Shaping a nanobody against a DUF982 protein from Shinella

A tyrosine stood out from one helix of the target, a DUF982 domain-containing protein from Shinella. Beside it lay a methionine, and the rest of the site mixed leucines and alanines with polar and acidic side chains. The binder was a nanobody of 121 residues, numbered sequentially here rather than by an antibody scheme. Nothing was measured: the structures were computed, and every effect reflects how a prediction model rated the interface.

Target sequence: MPTTHWNRKLGILLPGALRPRFIEDIGNAMYVLAELWPVTYGKAYQRALAFCARALEGRGSAVRARLAFIAAAREARVQIVS

Starting nanobody: DVQLQESGGGSVQAGGSLTLSCTASGLTGRILLSGWYRQAPGKERELIATIFVAGYIHYKDSVQGRFIITRDNTGDNTKSTVTLQMNRLKPEDTAVYYCNTLVGGTYERTWGQGTRVTVSS

Folding the sequences together gives this model.
Amino acid sequence: MPTTHWNRKLGILLPGALRPRFIEDIGNAMYVLAELWPVTYGKAYQRALAFCARALEGRGSAVRARLAFIAAAREARVQIVS
Amino acid sequence: DVQLQESGGGSVQAGGSLTLSCTASGLTGRILLSGWYRQAPGKERELIATIFVAGYIHYKDSVQGRFIITRDNTGDNTKSTVTLQMNRLKPEDTAVYYCNTLVGGTYERTWGQGTRVTVSS
């Protein structure tokens, strides 16, 4: 069963945002990384892009994409609010 | 080095259509996303459409339903073409349009030089 959704949504508070954004769709996660993220560099950032891309292509794990996204948030000091 | 070339800009009357093209060459890896941005005189550059790997697409609300982004996957691994079909153009769509791509491996973003679109009322 291919999946591009996480079983539990992930809440983040982007810099300058007044309210959290909740993410459960890996396509939306990739959009957030590519267009709304506070940095465009970092090893965890690059891994998050790679794992989200693999999951969207049906070549990877939604769980691994979620974990990579969380690591990228920690790297960029983006608050996770769950 | 990845290089992007935009084409297809020009002048058109309101209600008309234009098709922009962006050809990427010198690719060193898989394209993770390609996007179209625009910058109107005196304004900041804004994202209007993005196409990601596996065909996921995001549009800015102001162009949703009027603009269509597509990617041509018929080329070899060293080239890729992304198009933006712009329909029902309005004077507020007047801007320089830039394409942008993000390539895996290096994770570098590359920008084109821009193509001017003028929509007259």

That tyrosine was the target's Y31. In the starting model it was met by F52 and H58 from the nanobody's CDR2 and by L47 from its framework. To one side, the nanobody's Y37 and R109 bonded to the target's E35. To the other, its R30 formed a salt bridge with the target's E57, while V53 and A54 rested against the helix carrying that glutamate. From CDR3, L102 and Y107 covered the target's L49. Each design was made from the best sequence so far, called the parent sequence, and compared with it.

1. L to K at position 102, in CDR3, was strongly disfavored by the calculation. The leucine had rested against the target's L49, and with lysine there the model could not place the nanobody reliably. A charged amine is costly to strip of water, which probably made it a poor partner for a leucine.

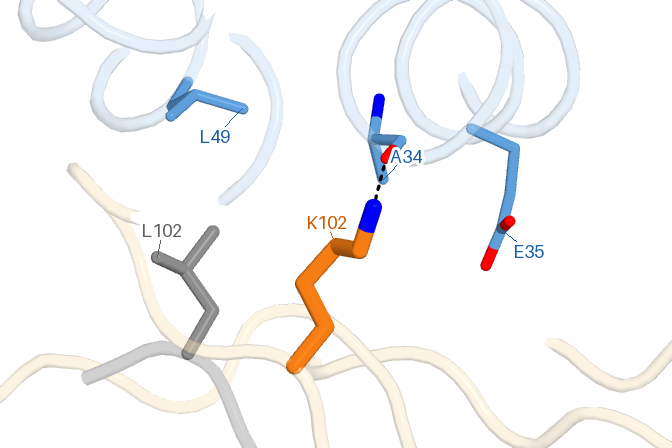
L to K at position 102 near the target's A34, E35 and L49, with the old side chain in gray, the new one in orange and target residues in blue. The close-ups each come from a single predicted structure, whose polar contacts are dashed; some don't hold up in repeat predictions, and the text doesn't count them.

2. L to F at position 32, in CDR1, came with Y to N at position 56, in CDR2. The calculation strongly disfavored the pair. L32 had only grazed the target's M30, L49 and A53, while Y56 had lain over the target's G27. Glycine leaves a bare patch on a helix that a flat ring can cover, and asparagine may have covered it less well. With no dependable pose and two changes, the cause stayed open.

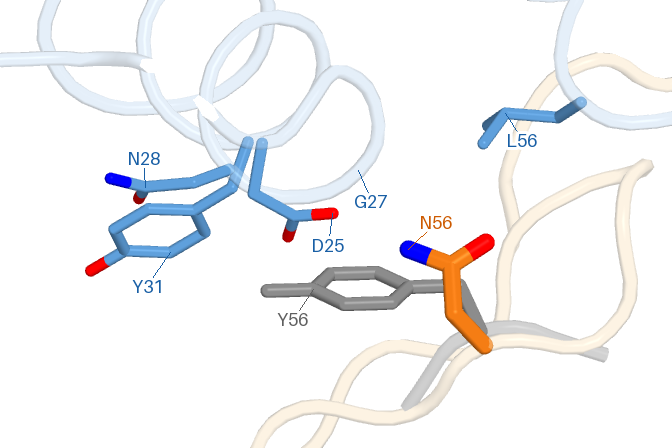
Y to N at position 56, overlaid on the parent's pose, with the target's D25, G27, N28, Y31 and L56.

3. V to K at position 53 and A to F at position 54 were, together, heavily disfavored. These small CDR2 residues had fitted against the target, V53 at M30, A53 and E57, and A54 at L56 and E57. Lysine might in principle have paired with the glutamate, but no reliable complex emerged. Two much larger side chains may have been more than this close approach could hold.

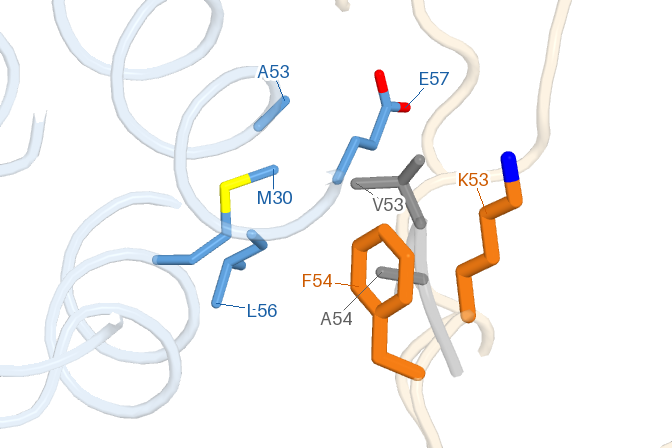
V to K at position 53 and A to F at position 54, with the target's M30, A53, L56 and E57.

4. Y to D at position 107, in CDR3, was disfavored by a wide margin. The tyrosine had leaned on the target's Q46 and L49, and without it the model found no convincing arrangement. Aspartate is short and charged, so it presumably could not replace the ring's broad, mostly nonpolar surface.

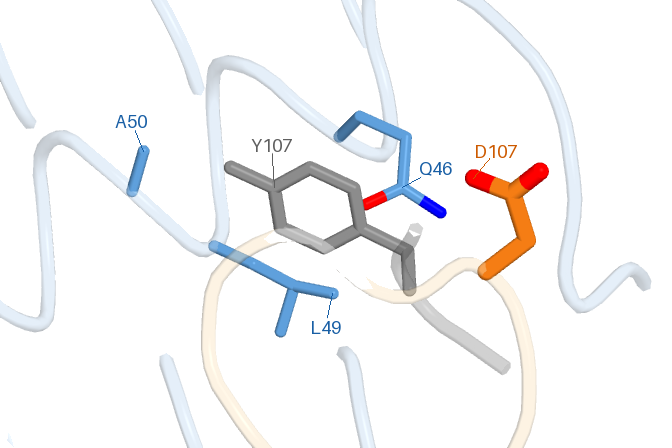
Y to D at position 107, with the target's Q46, L49 and A50.

5. The next design combined V to L at position 53 with L to D at position 102, and the calculation strongly disfavored it. The pose again became uncertain. Aspartate put a charge where leucine had met the target's L49, echoing design 1, though the longer side chain facing the target's M30, A53 and E57 could also have contributed.

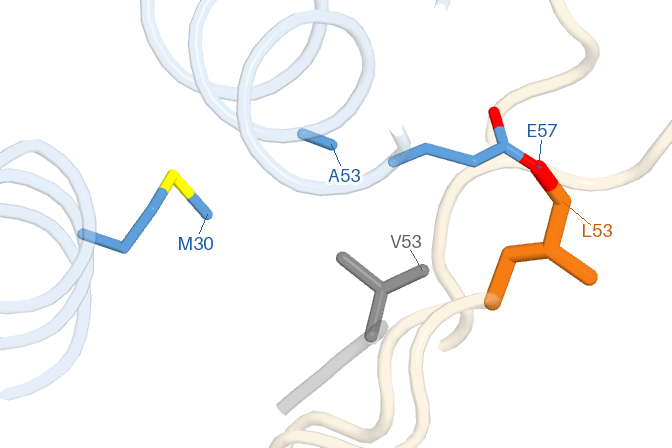
V to L at position 53, with the target's M30, A53 and E57.

6. T to P at position 50, in CDR2, was disfavored. Threonine had only brushed the target's E35, whereas proline made contact with the target's Y31, and the nanobody's V53 also reached the target's L56. Those gains did not explain the result. Proline restricts the backbone and lacks an amide hydrogen, so the cost may have arisen within the nanobody itself.

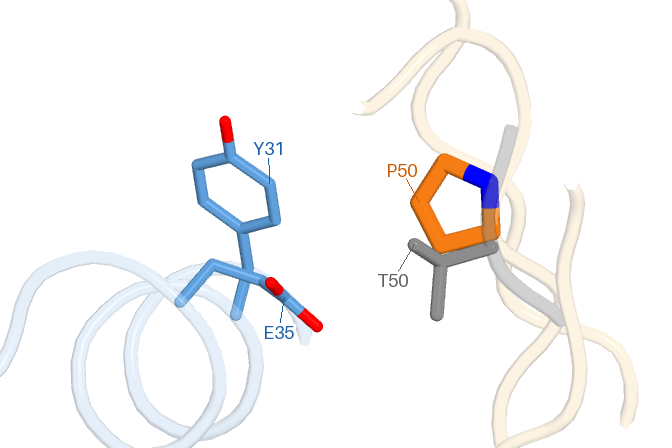
T to P at position 50, with the target's Y31 and E35.

7. G to N at position 55, in CDR2, together with Y to F at position 107, was favored by the calculation. Position 55 made no lasting contact with the target in either form. Phenylalanine kept the tyrosine's contacts with the target's Q46 and L49, and the nanobody's V53 gained the target's L56. Losing the hydroxyl may have suited the nonpolar patch, or asparagine may have altered the CDR2 turn, but neither was tried alone. Both substitutions were carried forward in the new parent sequence.

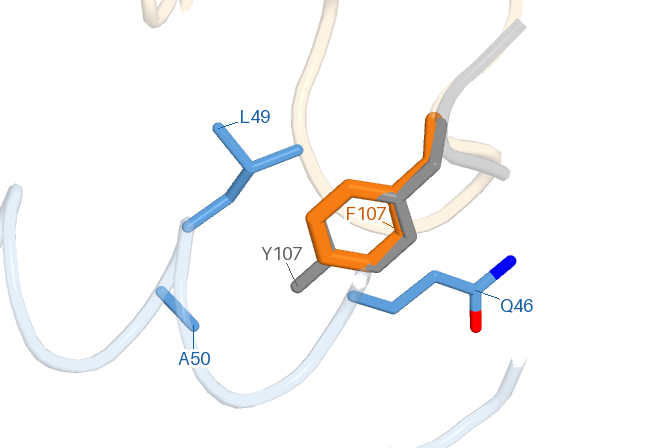
Y to F at position 107, with the target's Q46, L49 and A50.

8. L to R at position 32 with V to G at position 53 was strongly disfavored, and the nanobody shifted on the target. R32 formed a salt bridge with the target's E57, close to the like-charged R59, while the nanobody's R30 lost its own bridge to that glutamate. Glycine gave up valine's contacts with the target's A53, L56 and E57. The nanobody's F52 left Y31 and picked up the target's L56, its F107 reached A50, and its L102 came off L49. The new salt bridge appeared to be a poor trade for so much disrupted packing.

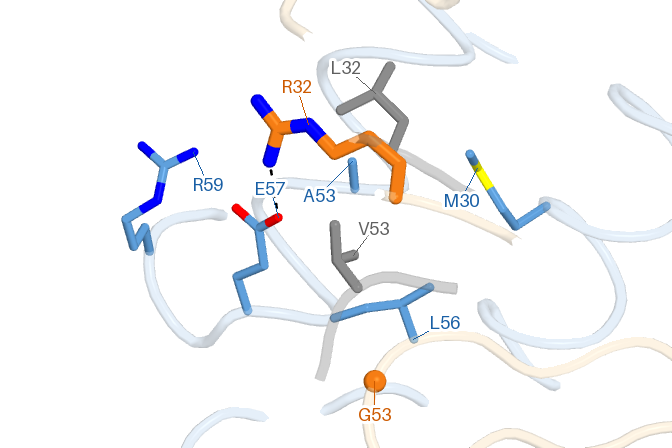
V to G at position 53 and L to R at position 32, with the target's M30, A53, L56, E57 and R59.

9. The calculation was indifferent to V to L at position 103, in CDR3. Neither side chain held a contact with the target, which plausibly explained the neutral result. The nanobody's L32 settled closer against the target's M30 without evident benefit, and the parent sequence was kept.

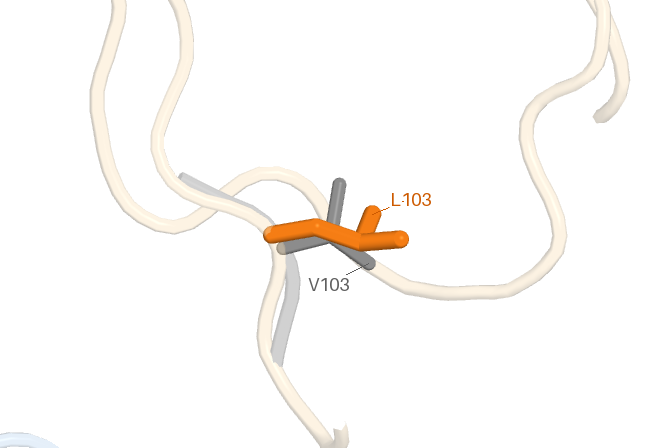
V to L at position 103, with no target residue near enough to be drawn.

10. L to S at position 32 and Y to V at position 56 made a strongly disfavored design. In the current parent sequence, Y56 lay against the target's D25 and G27 and hydrogen-bonded to D25. Valine could supply neither that bond nor the ring, while serine removed most of a side chain that had lightly touched the target's M30 and A53. The model gave no trustworthy pose to separate the two effects.

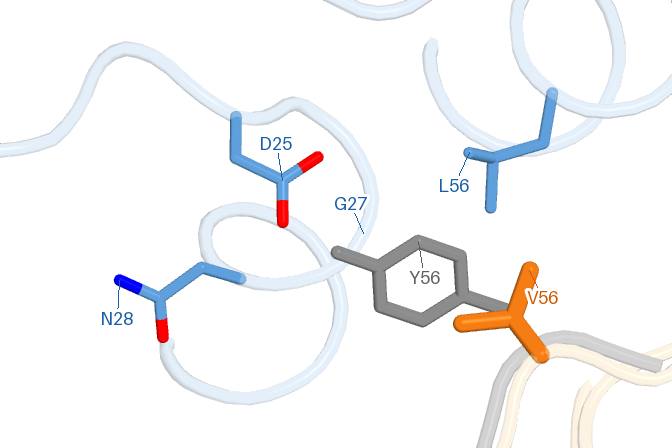
Y to V at position 56, overlaid on the parent's pose, with the target's D25, G27, N28 and L56.

11. F to I at position 52, paired with R to Y at position 109 in CDR3, was disfavored by the calculation. Isoleucine still contacted the target's M30 and Y31. Y109 preserved the hydrogen bond to the backbone of the target's A34, touched T40 and bonded to Y45, but the salt bridge to E35 was gone. Elsewhere, the nanobody's L33 met the target's A34, its T50 met Y31, and its H58 hydrogen-bonded to Y31. The lost charge pair may have outweighed these gains, although isoleucine's branched shape could also have been responsible.

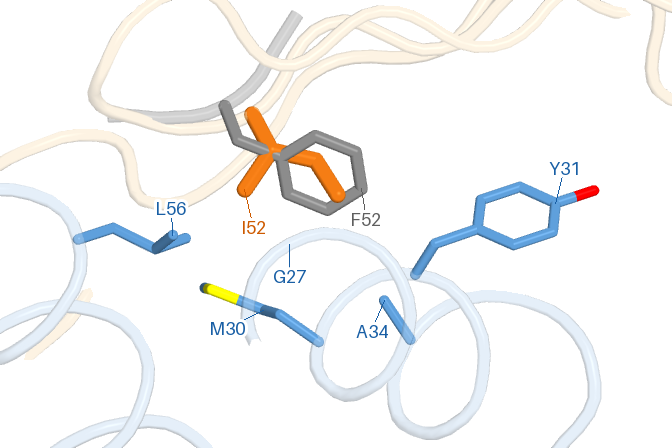
F to I at position 52, with the target's G27, M30, Y31, A34 and L56.

12. The calculation strongly disfavored F to Y at position 52 combined with A to L at position 54. Tyrosine retained the contacts with the target's M30 and Y31. Leucine kept the target's E57 but lost L56, and the nanobody's R30 added contact with E57. Such modest differences hardly accounted for the result, though both side chains had grown and crowding was possible.

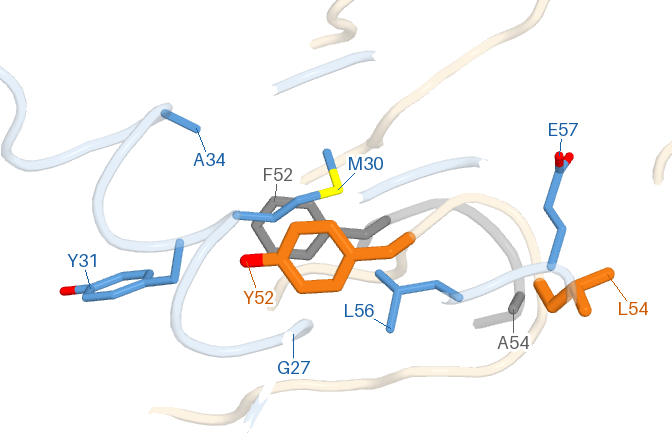
F to Y at position 52 and A to L at position 54, with the target's G27, M30, Y31, A34, L56 and E57.

13. F to W at position 52, on its own, was also strongly disfavored. Tryptophan met the same target residues, M30 and Y31, and the nanobody's R30 again drew against E57. The contacts alone gave no reason for the drop. The likeliest inference was that a double ring fitted poorly in the space beside M30 and Y31.

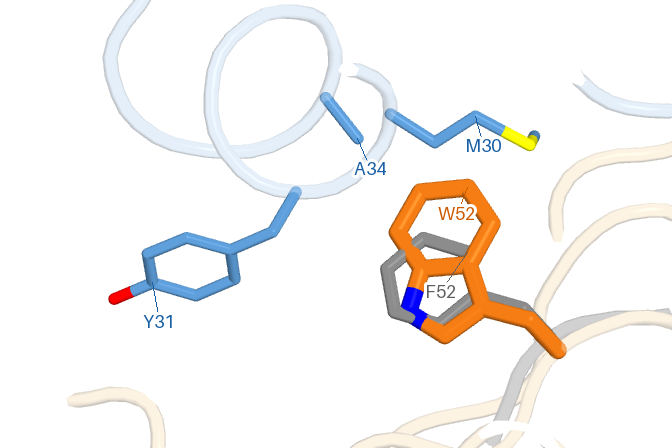
F to W at position 52, with the target's M30, Y31 and A34.

14. F to I at position 107 was heavily disfavored by the calculation. Phenylalanine had rested on the target's Q46 and L49, whereas isoleucine only skimmed T40 and Q46 and no longer reached L49. Together with design 4, this suggested that being nonpolar was not enough here, and that the reach and flat face of a ring mattered.

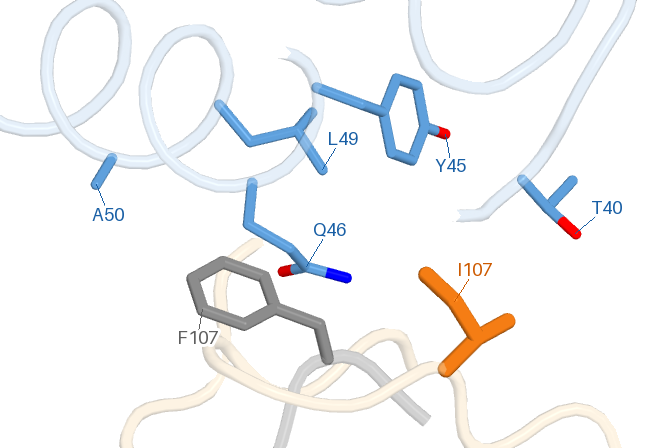
F to I at position 107, with the target's T40, Y45, Q46, L49 and A50.

15. V to I at position 53 plus R to Q at position 109 was disfavored by a large margin. No reliable pose remained. Isoleucine added a carbon where valine had fitted against the target's A53, L56 and E57, and neutral glutamine could not reproduce arginine's salt bridge to the target's E35. Either change might have been responsible.

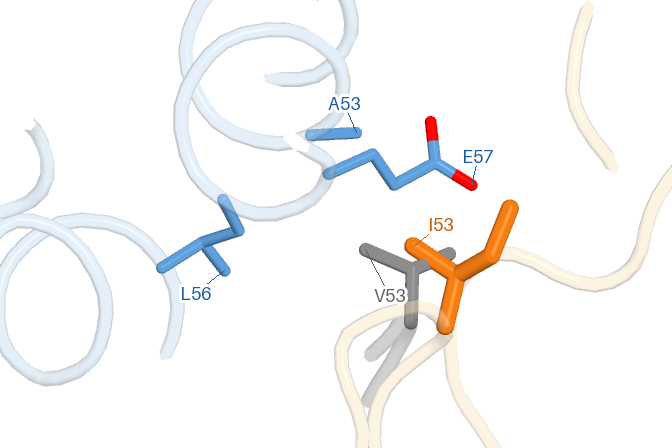
V to I at position 53, overlaid on the parent's pose, with the target's A53, L56 and E57.

16. L to D at position 33, in CDR1, with F to V at position 52, was disfavored. Leucine had just grazed the target's A34 and E35, while aspartate pressed against both, setting one negative charge beside another. Valine kept the target's M30 but lost Y31. The nanobody's Y56 also lost its hydrogen bond to D25, although its L32 gained M30 and L49 and its R30 added contact with E57. Charge repulsion and an underfilled space were both plausible costs.

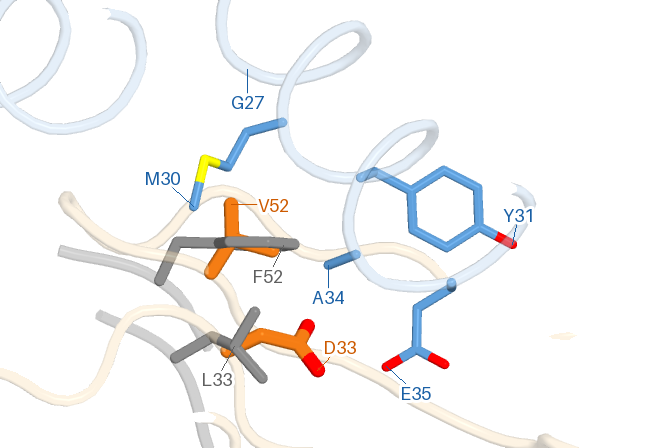
F to V at position 52 and L to D at position 33, with the target's G27, M30, Y31, A34 and E35.

17. Y to R at position 56 and H to W at position 58, both in CDR2, were jointly disfavored by the calculation. Arginine replaced the hydrogen bond to the target's D25 with a salt bridge but no longer covered G27. Tryptophan lay against the target's Y31, as histidine had, and the nanobody's R30 added contact with E57. The charge pair may not have made up for the lost ring, or tryptophan may have been too bulky.

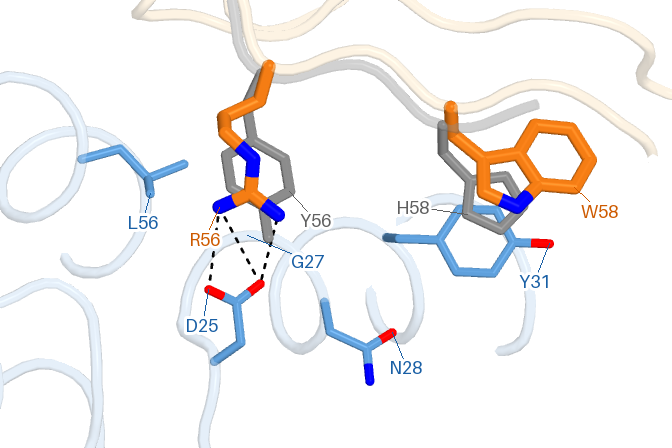
Y to R at position 56 and H to W at position 58, with the target's D25, G27, N28, Y31 and L56.

18. F to L at position 52 was favored by the calculation and gave the new parent sequence. Leucine kept both target partners, M30 and Y31. Around it, the nanobody's L33 settled against the target's A34, its T50 met Y31, and its H58 hydrogen-bonded to Y31. A somewhat smaller side chain apparently let its neighbors close in. Isoleucine had brought the same gains in design 11, but with a different shape and without R109. Valine, in design 16, had not reached Y31.

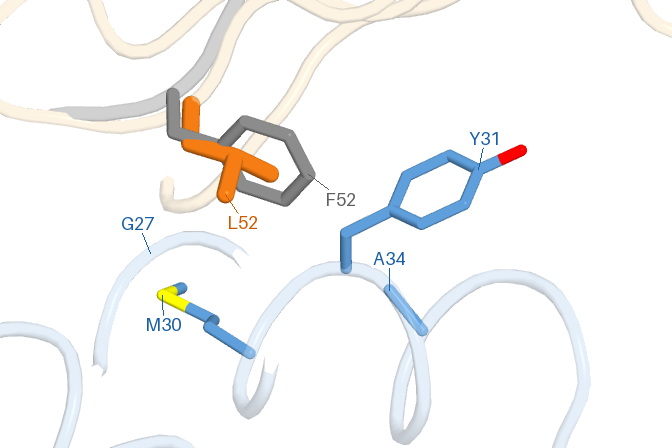
F to L at position 52, with the target's G27, M30, Y31 and A34.

That design was the best overall. It differed from the start by F to L at position 52, G to N at position 55 and Y to F at position 107. The calculation strongly favored it over the starting nanobody and modelled its interface with confidence.

Final nanobody: DVQLQESGGGSVQAGGSLTLSCTASGLTGRILLSGWYRQAPGKERELIATILVANYIHYKDSVQGRFIITRDNTGDNTKSTVTLQMNRLKPEDTAVYYCNTLVGGTFERTWGQGTRVTVSS

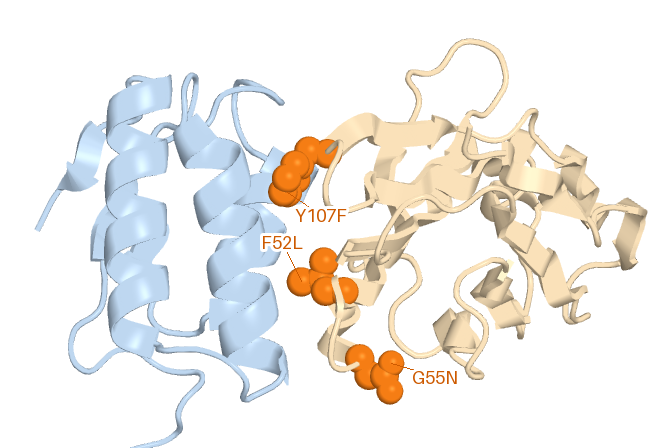
The final complex, with the target in pale blue, the nanobody in pale orange and the side chains that differ from the start as orange spheres.

For this target, the predictions favored a medium-sized nonpolar side chain against M30 and Y31, best supplied by leucine at binder position 52, with L47, T50 and H58 completing the surround of Y31. At the target's Q46 and L49, they favored an aromatic ring at binder position 107, backed by leucine at 102.

They also favored keeping the binder's small V53 and A54 against the helix bearing the target's L56 and E57, and its Y56 over G27 and N28, bonded to D25. The target's glutamates were met by the binder's R109 and Y37 at E35 and by its R30 at E57. Support for these positions was less direct, since 53, 54, 56 and 109 changed only in pairs, and 30 and 37 never changed.

The predictions argued against charges facing the target's L49, tryptophan at binder position 52, isoleucine at 107 and proline at 50. More tentatively, they argued against extra bulk at 53 and 54 and an acid beside the target's E35. Designs that gained a salt bridge while giving up close packing were disfavored as well.